Mutating a minibinder against a bacterial DUF3859 protein

The target was a bacterial DUF3859 domain-containing protein.

Target sequence: MKYLHSGYILFCENTERSDDGMLNLQGIFDVFVVKELPFHSSCSWVIGFGTPYERRQYKGTVTIESPDGVEVYRGEFSANDPNDIYKGHHVFKPDITLEKEGMWAVKVTLRNWKDENMWDFERKFWCMLEPTNHPDP

Starting minibinder sequence: MIERRYTWRDYDEDGRPVTVKIEKEGNITTVTFPDGQEAALRTDAILFEIYIELEGNTLTIEIRTSRGRRFRLTYNLRTGSLEVEELS

Backbone model:
Amino acid sequence: MKYLHSGYILFCENTERSDDGMLNLQGIFDVFVVKELPFHSSCSWVIGFGTPYERRQYKGTVTIESPDGVEVYRGEFSANDPNDIYKGHHVFKPDITLEKEGMWAVKVTLRNWKDENMWDFERKFWCMLEPTNHPDP
Amino acid sequence: MIERRYTWRDYDEDGRPVTVKIEKEGNITTVTFPDGQEAALRTDAILFEIYIELEGNTLTIEIRTSRGRRFRLTYNLRTGSLEVEELS
């Protein structure tokens, strides 16, 4: 029996692992509201893909695309460890700069041990400048 | 606009590919089945889990929202029959 665990992509300010290995996420947000551009991201990006029930390693690729469709980040990760049945998250801090306002995209592909594409995840997100204060007349 | 998109892939008993698309825009989540049928669910916007299982010719999808709502969609690969129910 094959199961697909849910896939999600989150942005948060911090992550921590508890003593039992569980992942804690602090300061989850959905929009990059920034004071100025370019913006150098320092937050944590979290990919949750669940725990594969098979005893085989899955591989993942994450890409980030600008509003113009330009790939600005590409990373690879292992989706499971046969010795860690609770490891269903990839937490990373991509070395990227958000250079423009608009709708960005994060895309994840998970491949099984036969290198077959099993899941594609995509999340779009906004990057926008803080509104300027409206001057009083 | 579509905020989140998932594409799930597996194979049926005859080795033919099976694809399910799940797309979220605001509080609406749309599930597209292999024959192109769609089911639209009103879901909350923050976080939800998606479970998909193919057993024989029966494709079962459960969607659980962060507010505890649960939906079950049952689709038959052979007949195209689709049932949608809220479990919570």

All structures and changes in binding were predicted by computer, not measured in the laboratory.

The first variant, p.Arg4Glu + p.Thr7Ile + p.Ile46Arg, produced much tighter predicted binding than the starting design. Arg4, on the binder's first strand, had rested against the target's Arg123, and glutamate removed this pairing of positive charges while only grazing target Glu122. Binder Ile7 kept threonine's backbone hydrogen bond to target Asp120. Relief of repulsion and isoleucine's preference for strands may both have helped, although the binder's new loop residue Arg46 brought another positive charge near Arg123. With all three mutations, this became the working design.

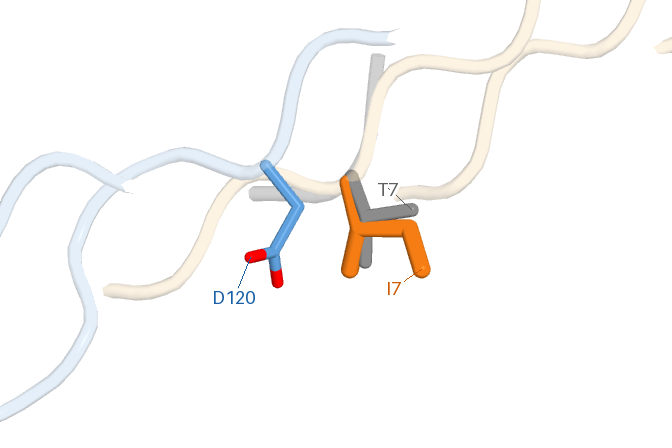
The p.Thr7Ile site beside target Asp120, with the old side chain in gray, the new one in orange and the target in blue. Throughout, dashed lines are the polar contacts of just the one model drawn; only those that persist from model to model count as bonds in the text.

In the p.Glu3Asp + p.Glu4Leu variant, the predicted interaction was weakened. Binder Asp3 preserved the backbone bond to target Lys124, and Leu4 gained contact with target Phe121 and Arg123. The added packing evidently did not suffice, perhaps because a negative charge near Arg123 was lost or because aspartate suits strands poorly. Neither mutation was kept.

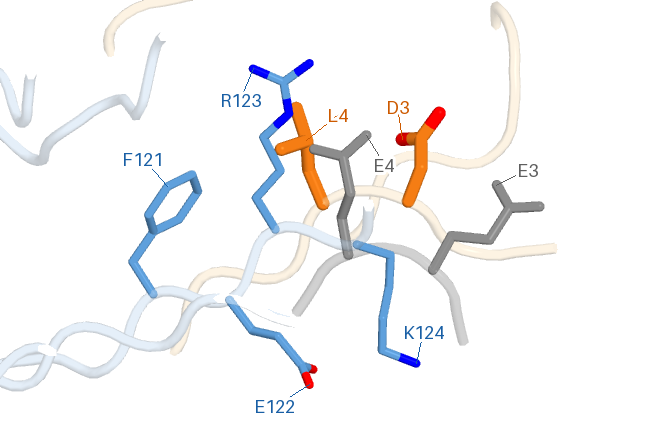
The p.Glu3Asp + p.Glu4Leu sites with target Phe121 through Lys124.

Introducing p.Arg5His + p.Arg9Asn + p.Ile50Thr pushed predicted binding sharply downward. In the working design, Arg5 and Arg9 formed salt bridges to target Glu122 and Asp120, whereas loop residue Ile50 only skimmed the target. The variant could not be placed reliably, so its contacts were unknown. Removing both arginines from a strand facing acidic residues was a plausible cause, and the variant was dropped.

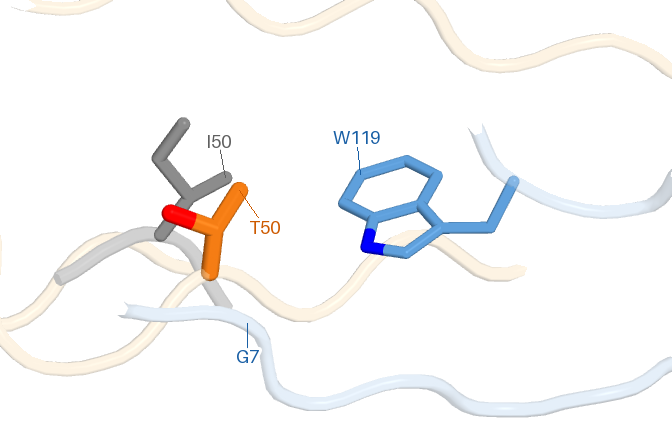
The p.Ile50Thr site with target Gly7 and Trp119.

The binder bearing p.Glu4His + p.Glu53Met was predicted to underperform the working design. Its His4 lay against target Arg123, while position 53, on its fifth strand, exchanged contact with target Leu4 for Tyr3. Both mutations removed a negative charge, which may have mattered, but their effects could not be separated. Both were set aside.

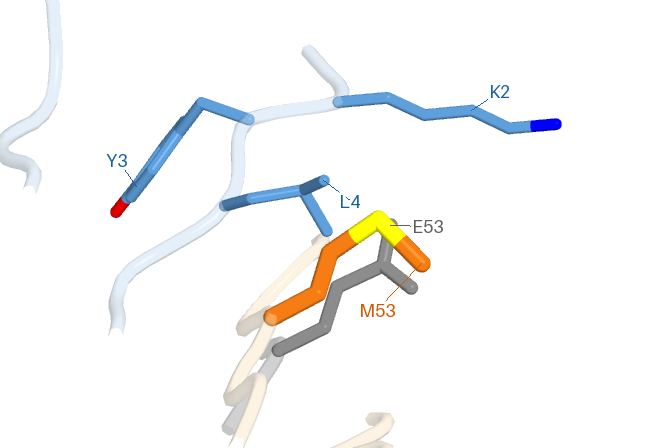
The p.Glu53Met site with target Lys2, Tyr3 and Leu4.

The effect of p.Ile2Arg + p.Arg46Lys on modelled binding was negative. Binder position 2 had little contact with target Lys124 before or after. Binder Lys46 gained a salt bridge to target Asp30 but remained near the positive Arg123. These contacts did not explain the decline, and the working design stood.

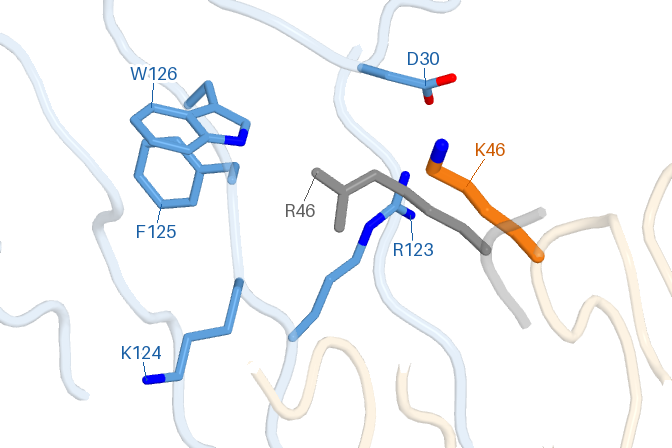
The p.Arg46Lys site with target Asp30 and Arg123 through Trp126.

For p.Trp8Met + p.Glu49Arg, the computed result was essentially unaltered binding. Met8, on the binder's first strand, touched target His5 and Trp119 as tryptophan had, and binder loop position 49 stayed against target Tyr8 despite its reversed charge. A large ring therefore seemed dispensable at position 8. New polar contacts elsewhere brought no net benefit, and the variant was not adopted.

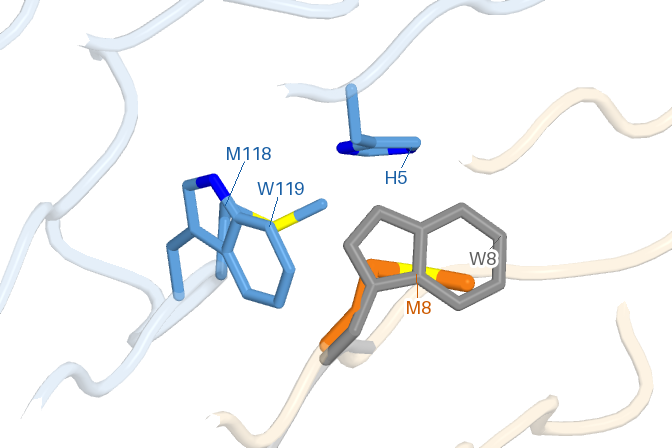
The p.Trp8Met site with target His5, Met118 and Trp119.

What p.Ile7His + p.Phe48Ser produced was weaker predicted binding. Binder His7 maintained the backbone bond to target Asp120. In the binder's loop, however, Phe48 had leaned on target Leu10, and the small, polar serine merely brushed target Tyr8. Losing that hydrophobic contact or the strand-favoring isoleucine could have been responsible. The pair was discarded.

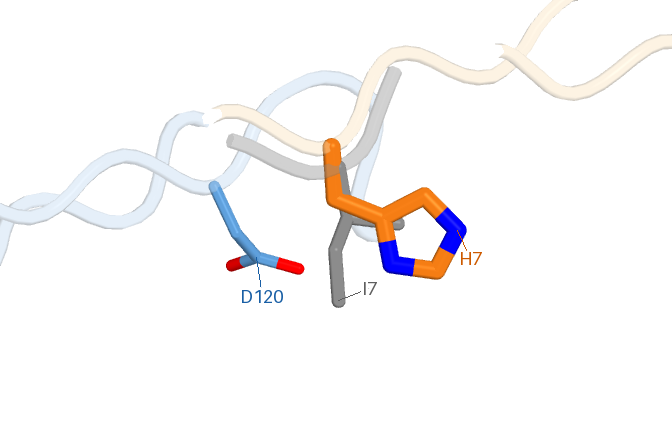
The p.Ile7His site with target Asp120.

In the p.Tyr6Gln + p.Trp8Met variant, the modelled interaction was strengthened. Tyr6, on the binder's first strand, had packed against target Trp119 and Phe121. Glutamine still touched Phe121, but also hydrogen-bonded to Trp119 and to the backbone of target Gly7. Binder Met8 stayed on target His5, and binder Glu4 settled against Phe121 and Arg123. A glutamine amide can both donate and accept hydrogen bonds, which probably suited it to bridging these two target segments. Both mutations entered the working design.

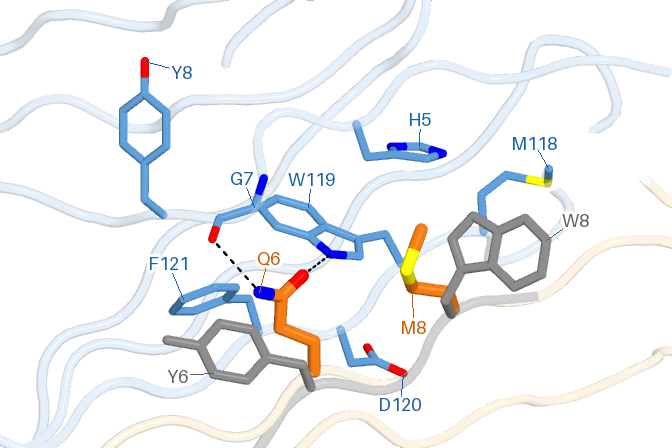
The p.Tyr6Gln + p.Trp8Met sites with target residues including His5, Gly7, Trp119 and Phe121.

Together, p.Gln6Tyr + p.Ile7Thr moved predicted binding downward. Both restored starting residues. Binder Thr7 held the backbone bond to target Asp120, but Tyr6 touched target Phe121 without glutamine's hydrogen bonds, and binder Glu4 lost its packing. This supported the inference that position 6 benefited more from polar bridging than from aromatic bulk. Gln6 and Ile7 were retained.

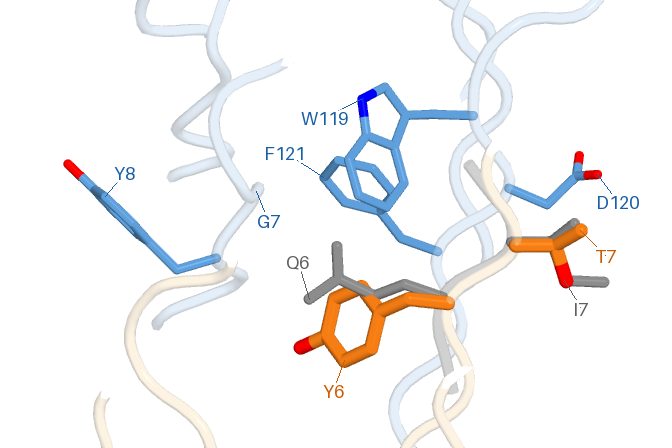
The p.Gln6Tyr + p.Ile7Thr sites with target Gly7, Tyr8 and Trp119 through Phe121.

The binder carrying p.Gln6Tyr + p.Tyr11Glu + p.Ile50Leu fell short of the working design in predicted binding. Its Tyr6 again lacked glutamine's hydrogen bonds. Further along the strand, Glu11 gave up tyrosine's contacts with target Glu116, Asn117 and Met118, while the backbone bond from binder position 50 moved from target His5 to Gly7. With several possible sources of loss, no single mutation could be blamed, and none was kept.

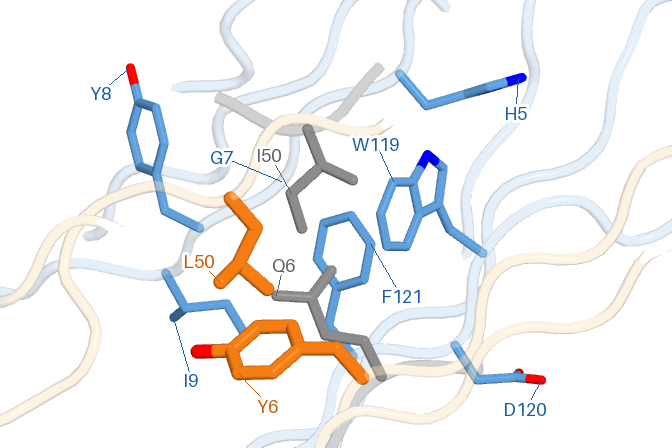
The p.Gln6Tyr + p.Ile50Leu sites with target residues including His5, Gly7, Trp119 and Phe121.

The predicted effect of p.Glu4Met + p.Glu38Lys on binding was negative. Binder Met4 touched target Phe121 but lost glutamate's contact with Arg123. Position 38, on the binder's fourth strand, had no persistent contact in either form. This pointed to the value of an acidic residue near Arg123, although an indirect effect of the charge reversal at 38 remained possible. The working design was unchanged.

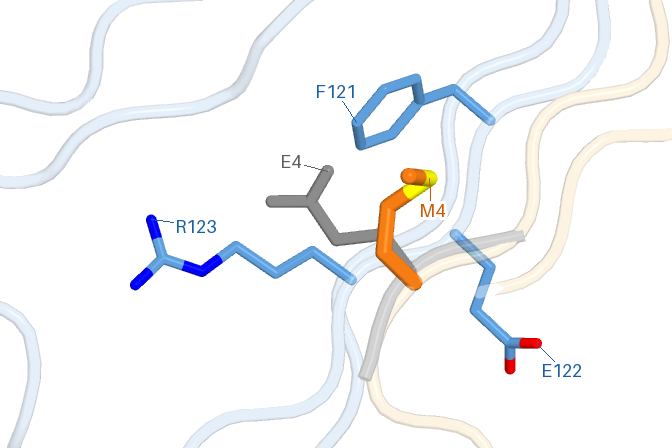
The p.Glu4Met site with target Phe121, Glu122 and Arg123.

The calculation for p.Glu49Met + p.Ile50Asn + p.Ile52Val gave tighter binding. In the binder's loop, Asn50 replaced a backbone bond to target His5 with hydrogen bonds to Ser6 and the Gly7 backbone, while Met49 only grazed target Tyr8. On the binder's fifth strand, Val52 paired with the backbone of target Leu4 instead of Tyr3 and also packed against Leu4. The shift suggested a better alignment along the target's N-terminal segment, even though binder Arg5 lost its salt bridge. All three mutations were carried forward.

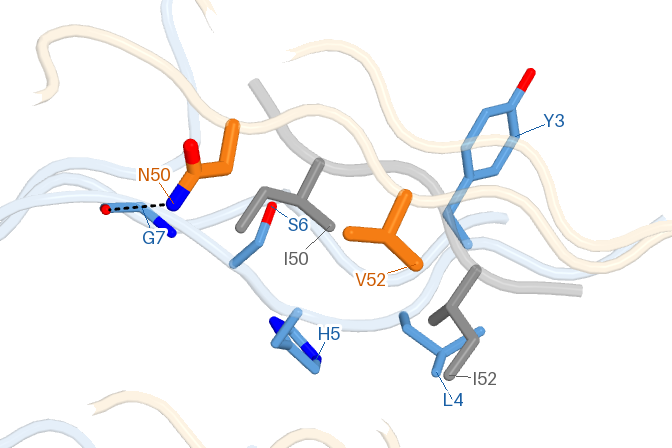
The p.Ile50Asn + p.Ile52Val sites with target Tyr3 through Gly7.

The combination p.Gln6Tyr + p.Asn50Pro produced much weaker predicted binding. Binder Tyr6 lost the hydrogen bonds to target Gly7 and Trp119, and Pro50 kept the bond to target Ser6 but not the one to Gly7. Neither position now bonded to the Gly7 backbone, which may explain the size of the drop. Binder Glu4 and Met8 also lost packing, and the variant was rejected.

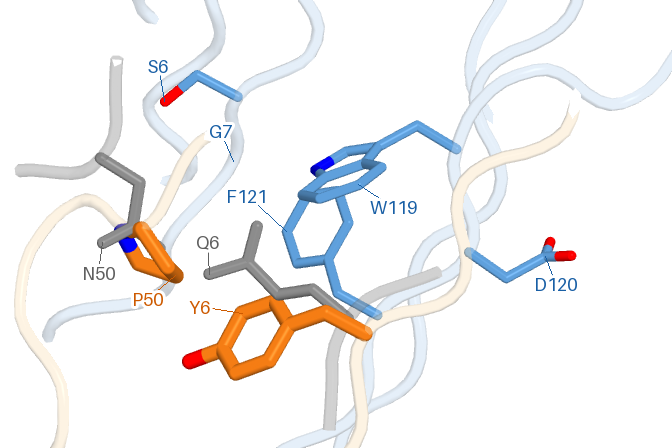
The p.Gln6Tyr + p.Asn50Pro sites with target Ser6, Gly7 and Trp119 through Phe121.

In the p.Gln6Ile + p.Met8Phe variant, the computed interaction was greatly weakened. Binder Ile6 reached target Phe121, but its hydrocarbon side chain could form no hydrogen bonds. Binder Phe8 kept contact with target His5, Ser6 and Trp119 while losing Leu4. Hydrophobic packing apparently could not replace the polar bridge, and neither mutation was retained.

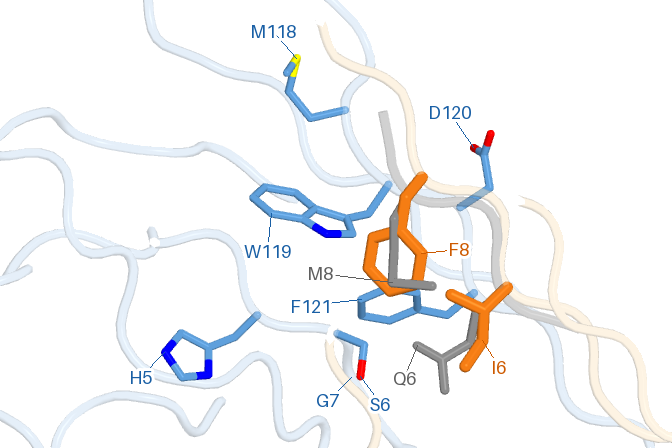
The p.Gln6Ile + p.Met8Phe sites with target His5 through Gly7 and Met118 through Phe121.

Introducing p.Glu3Asp + p.Arg5His + p.Gln6Arg drove predicted binding steeply downward. The replaced binder residues had supplied backbone bonds to target Lys124 and Glu122 and the bridge between target Gly7 and Trp119. No dependable arrangement of the complex emerged, so disruption of this strand pairing was only a conjecture. The working design remained in place.

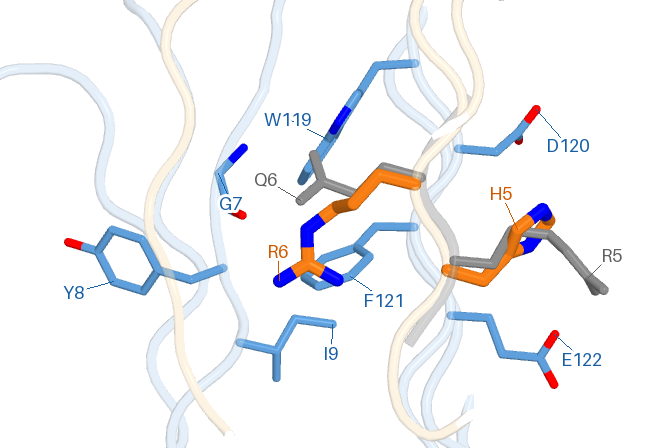
The p.Arg5His + p.Gln6Arg sites, overlaid on the working design's pose, with target Gly7 through Ile9 and Trp119 through Glu122.

The binder bearing p.Asn50Pro + p.Glu53Met was predicted to outperform the working design. Its Pro50 kept the backbone hydrogen bond to target Ser6 and added packing there, and its Met53 lay against target Met1 and Tyr3 as glutamate had. Binder Arg5 regained its salt bridge, and binder Tyr11 hydrogen-bonded to target Glu116. Proline may have stiffened the loop while binder Gln6 still secured target Gly7, and methionine may have better matched its largely nonpolar neighbors. Each mutation had appeared in a losing combination, showing how little a combined result says about one member. Both joined the working design.

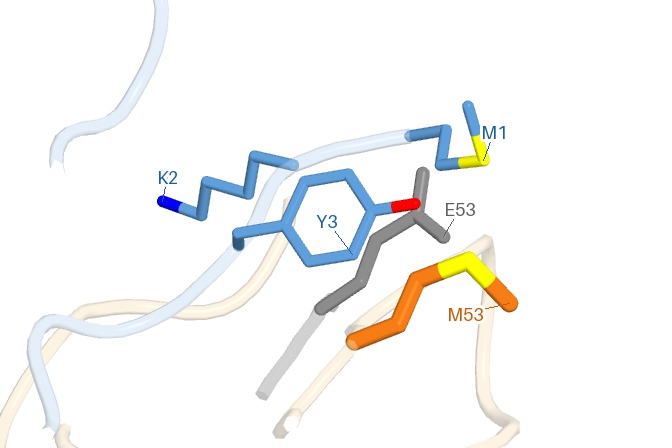
The p.Glu53Met site with target Met1, Lys2 and Tyr3.

The effect of p.Thr19Glu + p.Arg69Lys on predicted binding was neutral. These positions, on the binder's second and seventh strands, made no lasting contact with the target before or after, which probably explained the indifference. The mutations were not taken forward.

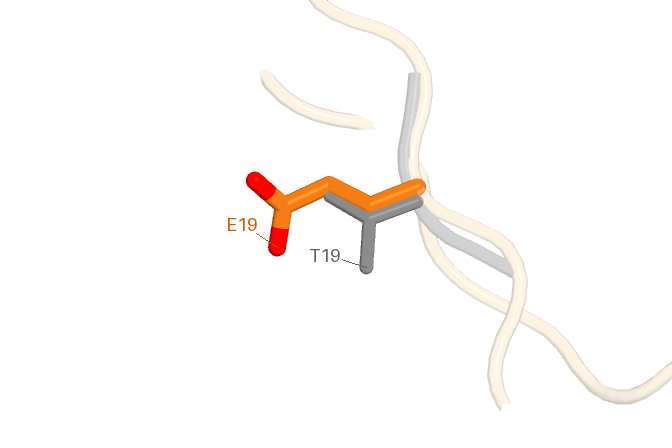
The p.Thr19Glu site, with no target residue near enough to be drawn.

For p.Glu4Asp + p.Gln6Glu + p.Leu54Tyr, the computed outcome was weaker binding. The binder's shorter Asp4 touched target Phe121 but no longer Arg123. Its Glu6 still hydrogen-bonded to target Gly7 and Trp119, though placing a charge in that packed site may have carried a desolvation cost. On its fifth strand, Tyr54 stayed paired with target Lys2 and added contact with Leu4, while binder Tyr11 traded bonds to target Lys2 and Glu116 for contacts with Asn117 and Met118. Any of the three could have contributed, and none was adopted.

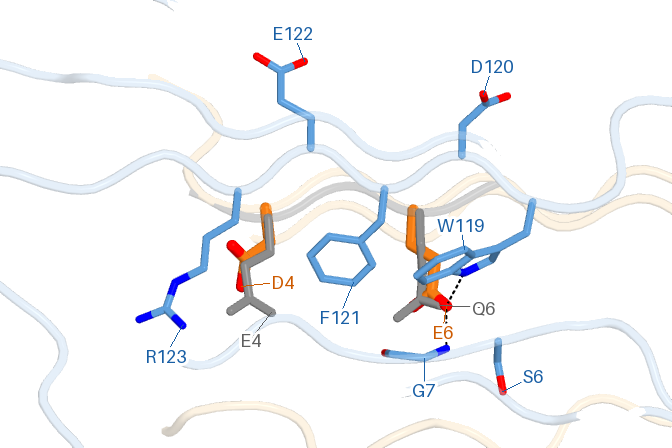
The p.Glu4Asp + p.Gln6Glu sites with target Ser6, Gly7 and Trp119 through Arg123.

The best design overall was therefore the starting binder with p.Arg4Glu + p.Tyr6Gln + p.Thr7Ile + p.Trp8Met + p.Ile46Arg + p.Glu49Met + p.Ile50Pro + p.Ile52Val + p.Glu53Met. Its predicted binding was far better than at the start, and its interface was modelled with confidence.

Final sequence: MIEERQIMRDYDEDGRPVTVKIEKEGNITTVTFPDGQEAALRTDARLFMPYVMLEGNTLTIEIRTSRGRRFRLTYNLRTGSLEVEELS

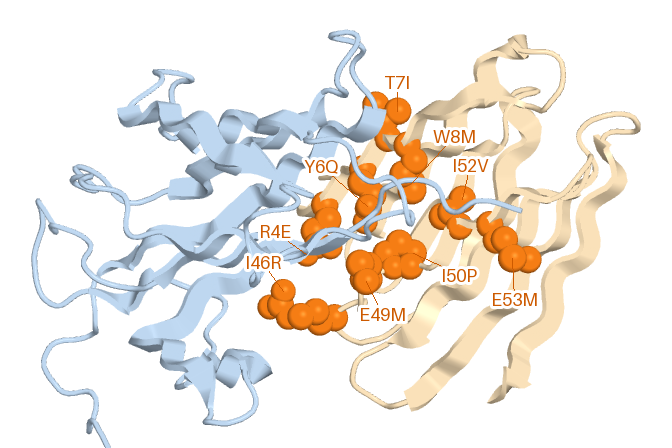
The whole final complex, with the target in pale blue, the binder in pale orange and side chains that differ from the start as orange spheres.

The predictions favored a binder that paired its backbone with two stretches of the target. Binder positions 3, 5, 7 and 9 bonded to target Lys124, Glu122, Asp120 and Met118, and binder positions 52 and 54 to target Leu4 and Lys2. The clearest side-chain preference was for glutamine at binder position 6, a neutral amide linking target Gly7 and Trp119. Around it, the favored binder had glutamate at 4 beside target Arg123, arginines at 5 and 9 opposite target Glu122 and Asp120, a strand-forming isoleucine at 7 and a flexible methionine at 8. Its Tyr11 added hydrogen bonds, and its nonpolar Met49, Pro50, Val52, Met53 and Leu54 lined the target's N-terminal segment.

The predictions disfavored variants that put aromatic, aliphatic or charged residues in place of binder Gln6, shortened or neutralized Glu4, removed the salt-bridging arginines, or gave up the rings of Tyr11 or Phe48. Because every variant combined mutations, these preferences remained inferences, firmest at binder positions 4 and 6, where several different replacements pointed the same way.